The target is the chemotaxis phosphatase CheX-like domain-containing protein from Bacillales.

Target sequence: MTQNLQNLLLNSVRASIGNMLPQTLDQTEVLTSNEPIRKDEIGVSINFTNSEYCMILDGQRVVFSRMSEAIFGMYMEGEMLDSCVSEIANIIAGRTTTILGEQGVALDITPPSLLEENYHFNNQANKLMLPISIQTVGDIRVVLLKEH

Starting binder sequence: LSRRRQAELLHRIALRLVKNEELKRELEEFYREVKAEEEVTEEILESFRDVVRFLLDEVKKER

Backbone model:
């Protein structure tokens, strides 16, 4: 499973994000990078089963707090915010599998896992970075990793 | 997101954090009332938000 699955995943993730928020999203561009990248303040990972792909959602806690208010009408902090970010990742990944299923690709997802404070991206993994700017909320990032 | 979906996600968010069995039963009881509504109005959703805020404040007091 190669470039075709990667493109389908990327396009499905983009579509999933675009349908989730009431705010206007700024145009997002996919970035590929050989350079090391670091986890932001909070991150959540979800694996796509039957594939080598992992999705990571990360960003600053304050941005996710604003996002929680925009989505749920509640400004969340602390452990509640951790749970909220996990559910946002679930929504994105779940819609992605639905879109892929409509295109004949059957993947499922694992439960979300909070990344440890000292998490480091595998420098050898292929990384696709999807930065997302949300008007009035701020910036978050989705990273697609292919583990070898 | 629809209001029904928002309530469902709020329920999932809260359920991960509420470990006390009495508080969990209260959460489930209030959420069952939301599920039973034919239409989730903004009034219903705001009431459920208040329940979630209250229960999570109780969780903090137990720690």
């Amino acid at each position: 499973m190669t470039q075709n699955l990667q493109n389908l995943l990327l396009n499905s993730v983009r579509a999933s994000i675009g349908n989730m928020l009431p705010q206007t999203l700024d145009q997002t561009e996919v970035l590929t990078s050989n350079e090391p990248i670091r986890k932001d303040e909070i991150g959540v990972s979800i694996n796509f089963t039957n594939s080598e792909y992992c999705m990571i959602l990360d960003g600053q806690r304050v941005v996710f707090s604003r996002m929680s208010e925009a989505i749920f009408g509640m400004y969340m902090e602390g452990e509640m915010l951790d749970s909220c970010v996990s559910e946002i990742a679930n929504i994105i990944a779940g819609r992605t599998t639905t879109i892929l299923g409509e295109q004949g690709v059957a993947l499922d997802i694992t439960p979300p896992s909070l990344l440890e404070e000292n998490y480091h991206f595998n420098n050898q993994a292929n990384k696709l970075m999807l930065p997302i700017s949300i008007q009035t909320v701020g910036d978050i990032r989705v990273v697609l990793l292919k583990e070898h | 997101l629809s209001r029904r979906r928002q309530a469902e996600l709020l329920h999932r968010i809260a359920l991960r954090l509420v470990k006390n069995e009495e508080l969990k039963r209260e959460l489930e009881e209030f959420y069952r009332e939301v599920k039973a509504e034919e239409e989730v109005t903004e009034e219903i959703l705001e009431s459920f938000r208040d329940v979630v805020r209250f229960l999570l404040d109780e969780v903090k007091k137990e720690r």

Every structure and every binding outcome here is computed from modelled complexes of the target and the binder; nothing has been measured.

Does L56A, on the binder's third helix, reduce its affinity for the target? No, it is predicted to raise it, so the swap is carried forward. Leu56 rests against the target's Met80, while Ala56 only grazes it. Nearby, the binder's Val52 gains contact with the target's Met74 and Met80, though the binder's Leu17 loses Ser83. The smaller side chain may make room for Val52 to settle in.

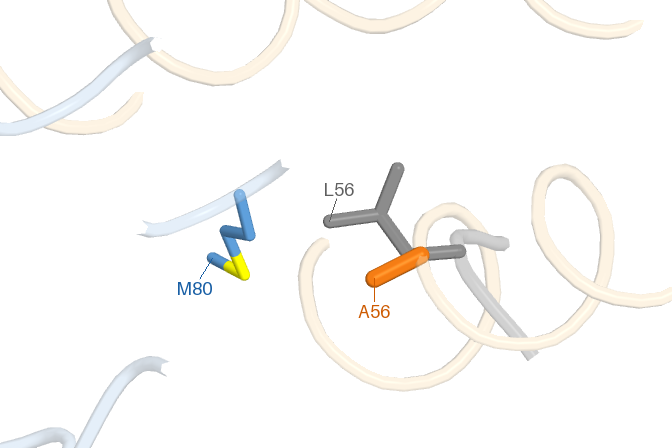
Close-up of L56A with the target's Met80; the old side chain is gray, the new one orange and the target blue. These views use one predicted model apiece and draw its polar contacts as dashes; the text follows the consensus of the predictions, so the two can differ.

Real talk: is L17V + R49I, on the first and third helices, bad news for binding? No, good news: predicted binding rises, and both swaps stay. Val17 keeps Leu17's contacts with the target's Glu79 and Met80. Arg49 gives up a hydrogen bond to the backbone of Phe72, and Ile49 only brushes Phe72, Gly73 and Met74. Elsewhere, the binder's Gln6 now hydrogen-bonds to the backbone of Ile71 and Arg16 to that of Ser83. Those new polar contacts may outweigh the lost one, but the step can't say which swap matters.

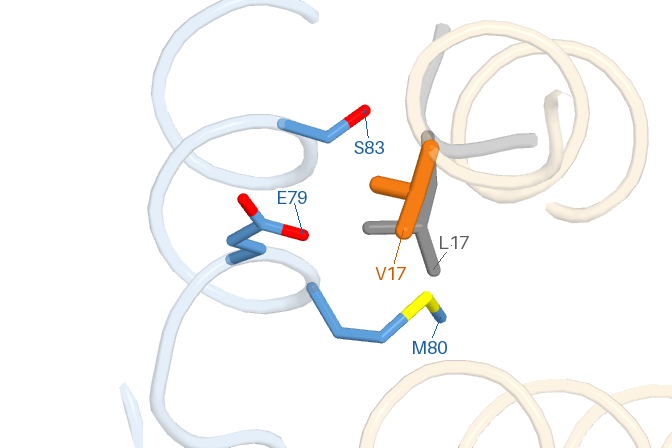
Close-up of L17V with the target's Glu79, Met80 and Ser83.

What does A14L + I49L + A56G + K60Q do to how well the binder recognises the target? Predicted recognition suffers badly, and the best design so far stays as it was. On the first helix, Leu14 gains a firm contact with the target's Met80, which Ala14 hardly reached. On the third, Leu49 keeps only a faint touch on Phe72, Gly56 loosens the contact Ala56 had with Met80, and residue 60 stays on the fringe of Glu77 either way. These modest changes don't explain so large a drop, and no single swap can be blamed.

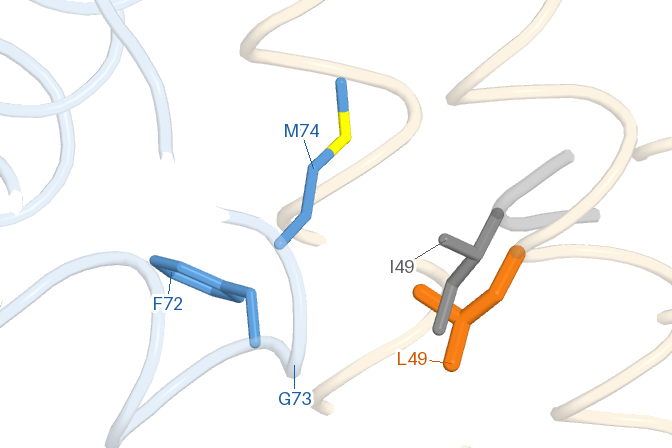
Close-up of I49L with the target's Phe72, Gly73 and Met74.

Is the I13L + R16H variant, changed twice on the first helix, a stronger binder than the best design so far? No, it is predicted to be far weaker, and neither swap is kept. Ile13 sits among the target's Phe72, Met76, Met80, Ser83, Cys84 and Glu87, and its backbone hydrogen-bonds to Ser83. Arg16 forms a salt bridge with Glu87 and hydrogen bonds with Ser83. The variant has no trustworthy modelled placement, so its new contacts can't be read. Histidine, shorter and often uncharged, probably pairs less well with Glu87, but the leucine may matter too.

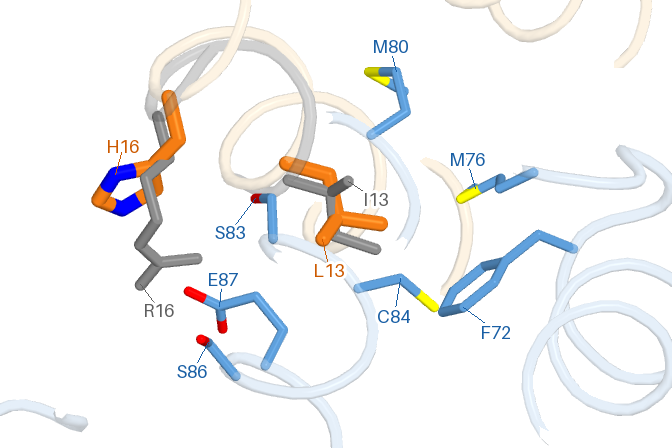
Close-up of I13L + R16H, laid onto the earlier design's pose, with the target's Phe72, Met76, Met80, Ser83, Cys84, Ser86 and Glu87.

Would I13M + I49K make the binder better? Probably not; it looks much worse in the predictions, and both positions remain isoleucine. Ile13 is the same well-surrounded residue as in the last step, and Ile49, on the third helix, lightly touches the target's Phe72, Gly73 and Met74. Again the model can't place the variant reliably. A charged lysine seems a poor match for the nonpolar Phe72 and Met74, though the step doesn't separate it from the methionine.

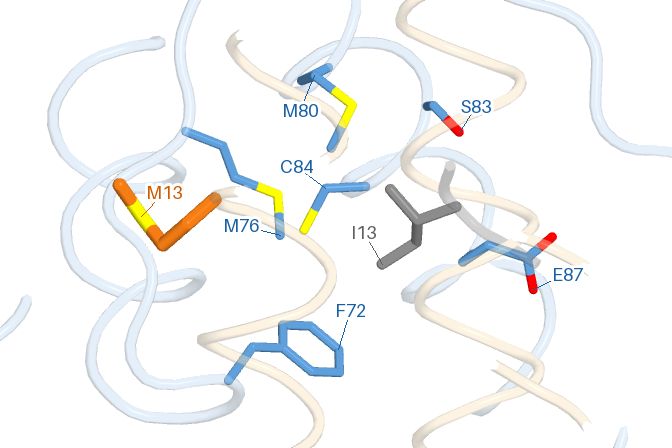
Close-up of I13M, laid onto the earlier design's pose, with the target's Phe72, Met76, Met80, Ser83, Cys84 and Glu87.

How would Q6K + F54Y, on the first and third helices, change the interaction with the target? It would strengthen it, by prediction, and both swaps are carried forward. Lys6 keeps the hydrogen bond that Gln6 made to the backbone of the target's Ile71. Residue 54 has no steady contact with the target as either phenylalanine or tyrosine. The contacts therefore leave the gain unexplained.

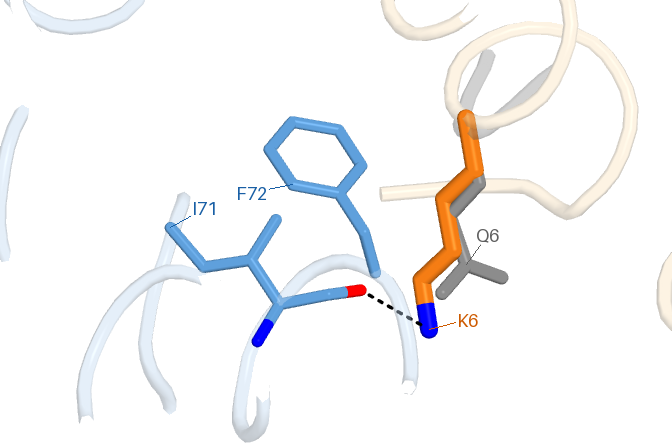
Close-up of Q6K with the target's Ile71 and Phe72.

Does V59H, on the third helix, reduce the binder's affinity for the target? No, the prediction leaves it about as it is, and Val59 stays. Val59 just grazes the target's Glu79, whereas His59 hydrogen-bonds to it, and the binder's Arg63 also moves into contact with the same residue. Extra contacts at Glu79 evidently don't guarantee a better prediction; perhaps this polar spot lies too near the edge to count for much.

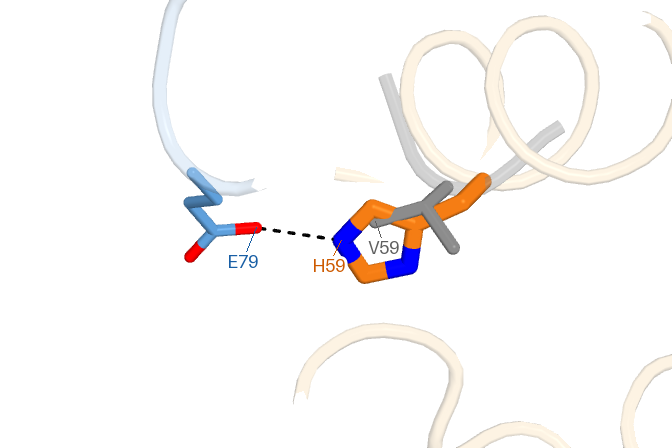
Close-up of V59H with the target's Glu79.

Is I13N + I49L bad news for binding? Yes, predicted binding suffers severely, and neither swap is kept. Asn13 holds on to the target's Ser83, with a hydrogen bond, but loses Phe72, Met76, Met80, Cys84 and Glu87. Leu49 settles on Gly73, and the binder's Leu1 picks up Phe72 and Ile91, while Arg16 loses its hydrogen bond to the backbone of Ser83. Asparagine is probably too polar for the largely nonpolar surroundings of position 13, although Leu49 changes at the same time.

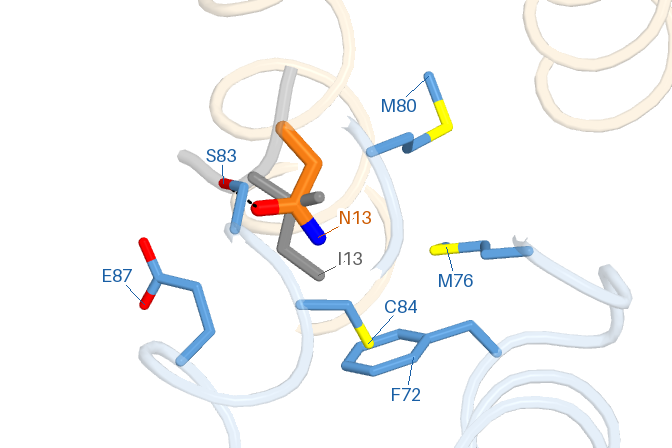
Close-up of I13N with the target's Phe72, Met76, Met80, Ser83, Cys84 and Glu87.

What happens to recognition of the target with V52F, on the third helix? It suffers a large predicted loss, so Val52 stays. Val52 touches the target's Met74; Phe52 reaches Met74, Met76 and Met80. Yet the binder's Ile13 loses its own contact with Met80. The likely problem is bulk: the larger ring may gain contacts at its neighbour's expense. This swap is made alone, so the loss belongs to it.

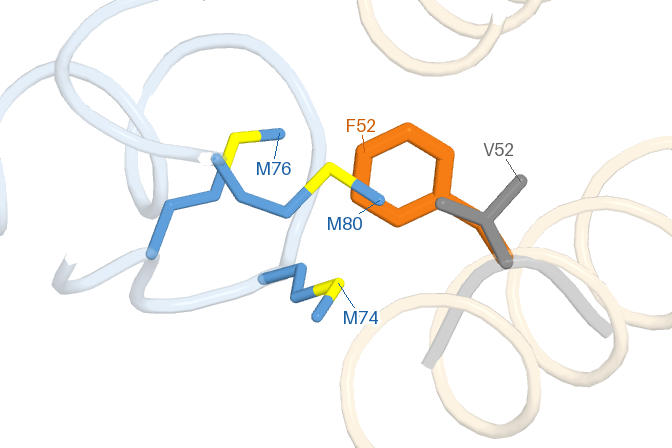
Close-up of V52F with the target's Met74, Met76 and Met80.

Is the R53L variant, changed on the third helix, a stronger binder than the best design so far? No, the two are predicted to be about equivalent, and Arg53 remains. Both side chains rest on the target's Met74. With Leu53 in place, the binder's Lys6 also meets Phe72 and Ile49 meets Met74. Leucine can plausibly supply the same nonpolar contact as the arginine's carbon chain.

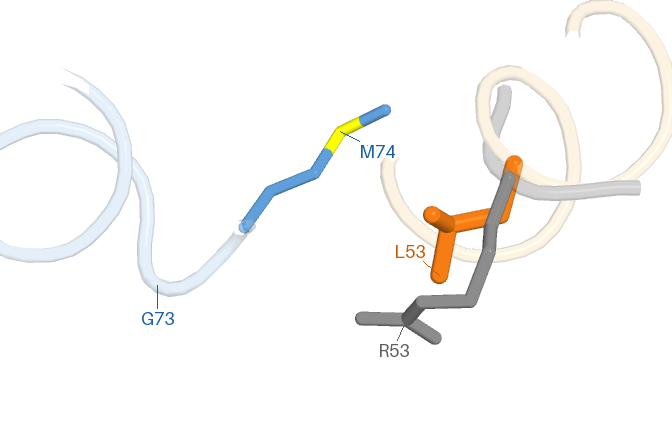
Close-up of R53L with the target's Gly73 and Met74.

Would V17F + I49Y, on the first and third helices, make the binder better? Probably not; it looks far worse, and neither swap is kept. Phe17 keeps the target's Met80 but loses Glu79, while Tyr49 gains firm contact with Met74 and Met80. Around them, the binder's Arg16 gains Ser86 and Val52 gains Met80. Against that, Ile13 loses Met80 and its backbone hydrogen bond to Ser83, and Arg16 loses its hydrogen bond to Ser83's backbone. Two large aromatic side chains may crowd this area, though their effects can't be separated.

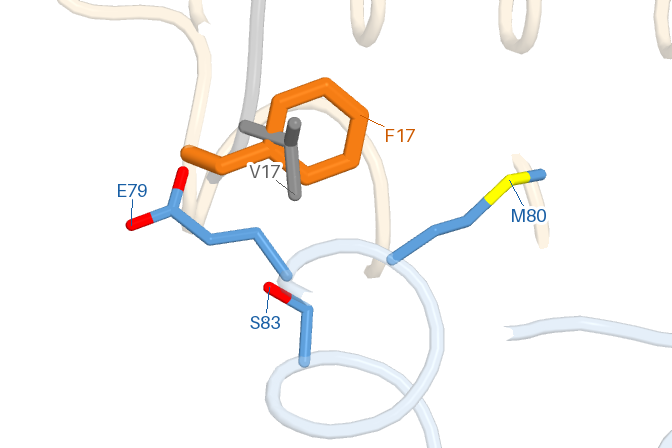
Close-up of V17F with the target's Glu79, Met80 and Ser83.

How would K24L + S47E, on the second and third helices, change the interaction with the target? The prediction is that it would strengthen it, and both swaps are carried forward. Neither position has a steady contact with the target before or after. The interface offers no explanation, and the step doesn't show which swap helps.

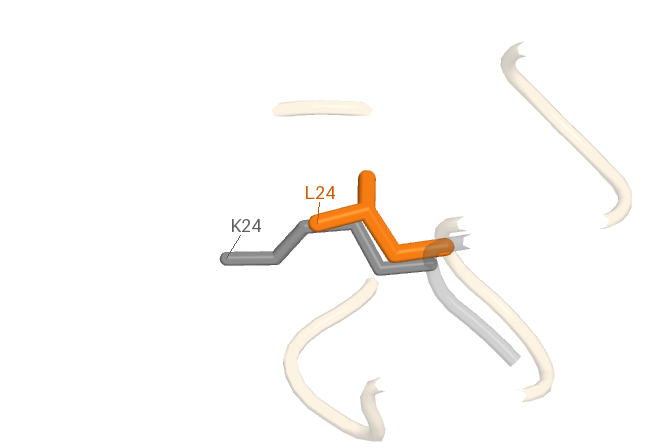
Close-up of K24L, where no target residue is close enough to be drawn.

Does R16K, on the first helix, reduce the binder's affinity for the target? Yes, it is predicted to reduce it, so Arg16 stays. Arg16 touches the target's Ser83 and Glu87 and forms a salt bridge with Glu87; Lys16 keeps only Ser83. The binder's Leu1 also loses its contacts with Asn19 and Met20. Lysine carries the same charge, so the likely difference is arginine's larger, differently shaped end group.

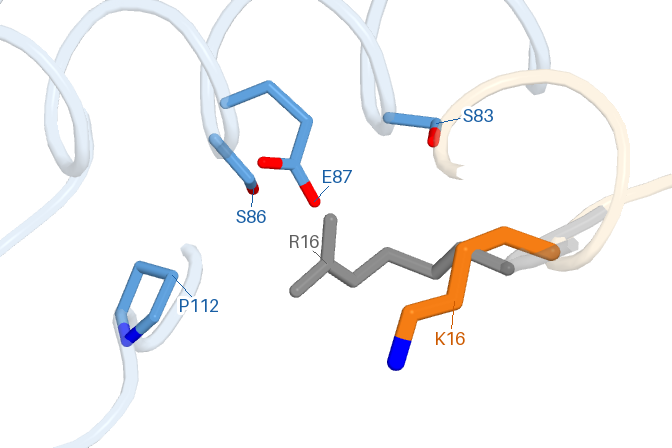
Close-up of R16K with the target's Ser83, Ser86, Glu87 and Pro112.

Is L9Q + V59L, on the first and third helices, bad news for binding? Yes, predicted binding suffers, and the best design so far is unchanged. Leu9 touches the target's Phe72, Glu87 and Ile91, and Gln9 loses Glu87. Leu59 grazes Met80 where Val59 grazed Glu79. The binder's Arg16 gains Ser86, but Leu1 loses Asn19 and Met20. A polar glutamine probably suits Phe72 and Ile91 less well than leucine, though Leu59 can't be ruled out as a cause.

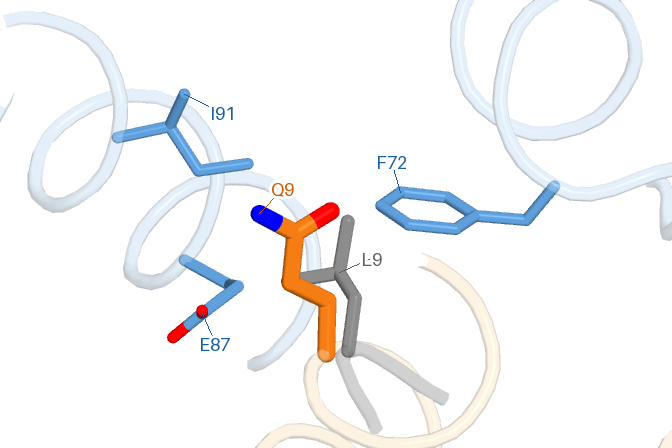
Close-up of L9Q with the target's Phe72, Glu87 and Ile91.

What is the effect of L1N + L9M + E21P + D57E on how well the binder recognises the target? Predicted recognition improves, and all four swaps are carried forward. At the binder's start, Asn1 loses Leu1's contacts with the target's Asn19 and Met20. On the first helix, Met9 keeps all of Leu9's contacts and adds Met20 and Ile71. Positions 21 and 57, on the second and third helices, have no steady target contact. Elsewhere, Lys6 gains Ile71, Arg16 gains Ser86 and Ile49 gains Phe72, while Ile13 loses Met80. Methionine's long, nonpolar side chain may help, but the four swaps come as a package.

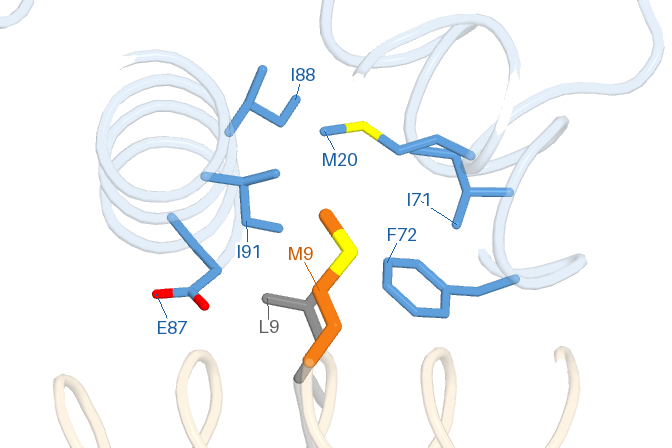
Close-up of L9M with the target's Met20, Ile71, Phe72, Glu87, Ile88 and Ile91.

Is the K6A + I13V + R53L + A56K variant, changed on the first and third helices, a stronger binder than the best design so far? No, it is predicted to be far weaker, and none of the swaps is kept. Ala6 loses Lys6's hydrogen bond to the backbone of the target's Ile71. Val13 loses Phe72 but gains Met80 and keeps its backbone hydrogen bond to Ser83. Leu53 keeps Met74 but not Arg53's hydrogen bond to the backbone of Gly73. Lys56 still touches Met80, while the binder's Val52 loses Met74. The binder's Arg5 also ends up near the target's Arg95, where like charges should repel. The blame can't be divided.

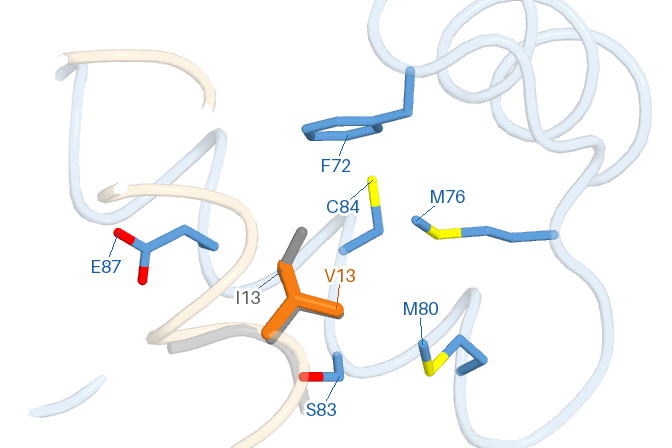
Close-up of I13V with the target's Phe72, Met76, Met80, Ser83, Cys84 and Glu87.

Would M9L + R12K, both on the first helix, make the binder better? Probably not; it looks worse, and Met9 and Arg12 stay. Leu9 loses the target's Ile71 but keeps Met20, Phe72, Glu87 and Ile91. Lys12 still touches Glu87 without the salt bridge that Arg12 makes. The binder's Ile13 regains Met80, while Arg16 loses Ser86. The weaker charge pairing with Glu87 is a plausible cause, but so is the shorter reach of Leu9.

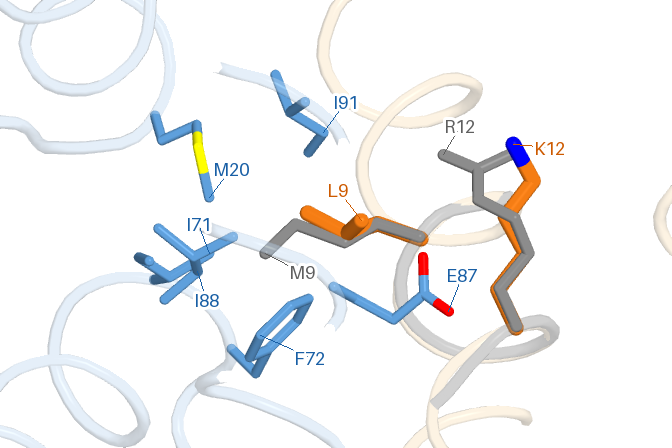
Close-up of M9L + R12K with the target's Met20, Ile71, Phe72, Glu87, Ile88 and Ile91.

How would M9D + R12N + R16S + R53P, on the first and third helices, change the interaction with the target? It would weaken it greatly, by prediction, and nothing is carried forward. Met9 lies across the target's Met20, Ile71, Phe72, Glu87 and Ile91; Arg12 and Arg16 both form salt bridges with Glu87; Arg53 touches Met74 and hydrogen-bonds to the backbone of Gly73. The variant can't be placed with any confidence. Removing two positive charges and adding a negative one near Glu87 is probably unfavourable, whatever the proline adds.

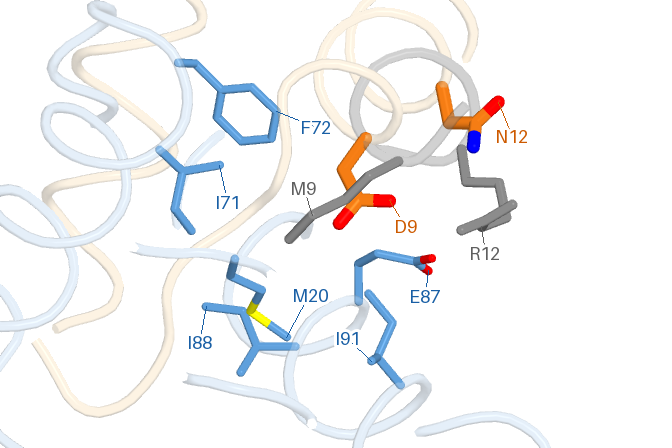
Close-up of M9D + R12N, laid onto the earlier design's pose, with the target's Met20, Ile71, Phe72, Glu87, Ile88 and Ile91.

Does R12L + I13L, at neighbouring positions on the first helix, reduce the binder's affinity for the target? Yes, the predicted loss is large, and both original residues stay. Arg12 pairs with the target's Glu87, while Ile13 touches Phe72, Met76, Ser83, Cys84 and Glu87 and hydrogen-bonds to Ser83 through its backbone. No dependable pose emerges for the variant. Leu12 can't form a salt bridge, which may contribute, but the effect of Leu13 is not isolated.

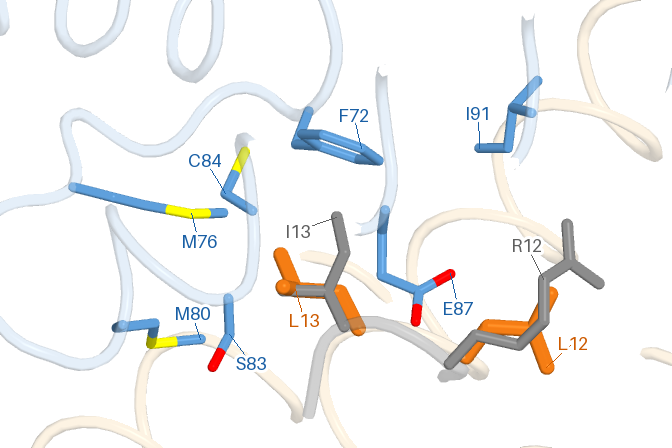
Close-up of I13L + R12L with the target's Phe72, Met76, Met80, Ser83, Cys84, Glu87 and Ile91.

Which design is the best overall? It is the one reached with L1N + L9M + E21P + D57E, which also carries L56A, L17V + R49I, Q6K + F54Y and K24L + S47E. It is predicted to bind far more strongly than the starting design.

Final binder sequence: NSRRRKAEMLHRIALRVVKNPELLRELEEFYREVKAEEEVTEEILEEFIDVVRYLAEEVKKER

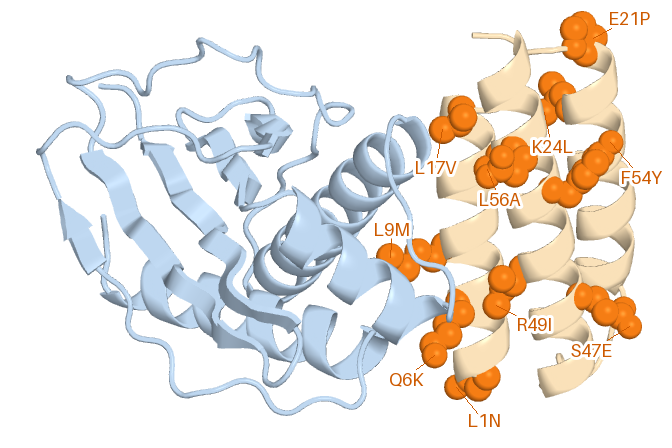
The whole final complex, with the target pale blue, the binder pale orange and the side chains that differ from the start shown as orange spheres.

So what does this target want from a binder? The predictions favor a first helix that combines nonpolar contacts with positive charge. Position 13 carries much of the interface, and isoleucine is the safest choice: leucine, methionine, asparagine and valine all appear in much weaker variants, though always alongside other swaps. Position 9 favors a nonpolar side chain, with methionine in the best design, to cover the target's Met20, Ile71, Phe72 and Ile91. Positions 12 and 16 favor arginine facing Glu87. Lysine alone is weaker at 16; the evidence at 12 is less direct. Lys6 looks useful for its hydrogen bond to Ile71's backbone, but it was never tested alone.

On the third helix, the predictions favor modest size near the target's methionines: alanine beats leucine at 56, and valine clearly beats phenylalanine at 52. Valine at 17 and isoleucine at 49 belong to the best design, but their separate contributions are unknown. Position 53 accepts arginine or leucine about equally when changed alone. What to avoid, then, is extra bulk at 52, the loss of arginine at 16 and, more tentatively, polar or negatively charged side chains at 9 and 13. Some gains also came with swaps that never touch the target, so contacts alone don't tell the whole story.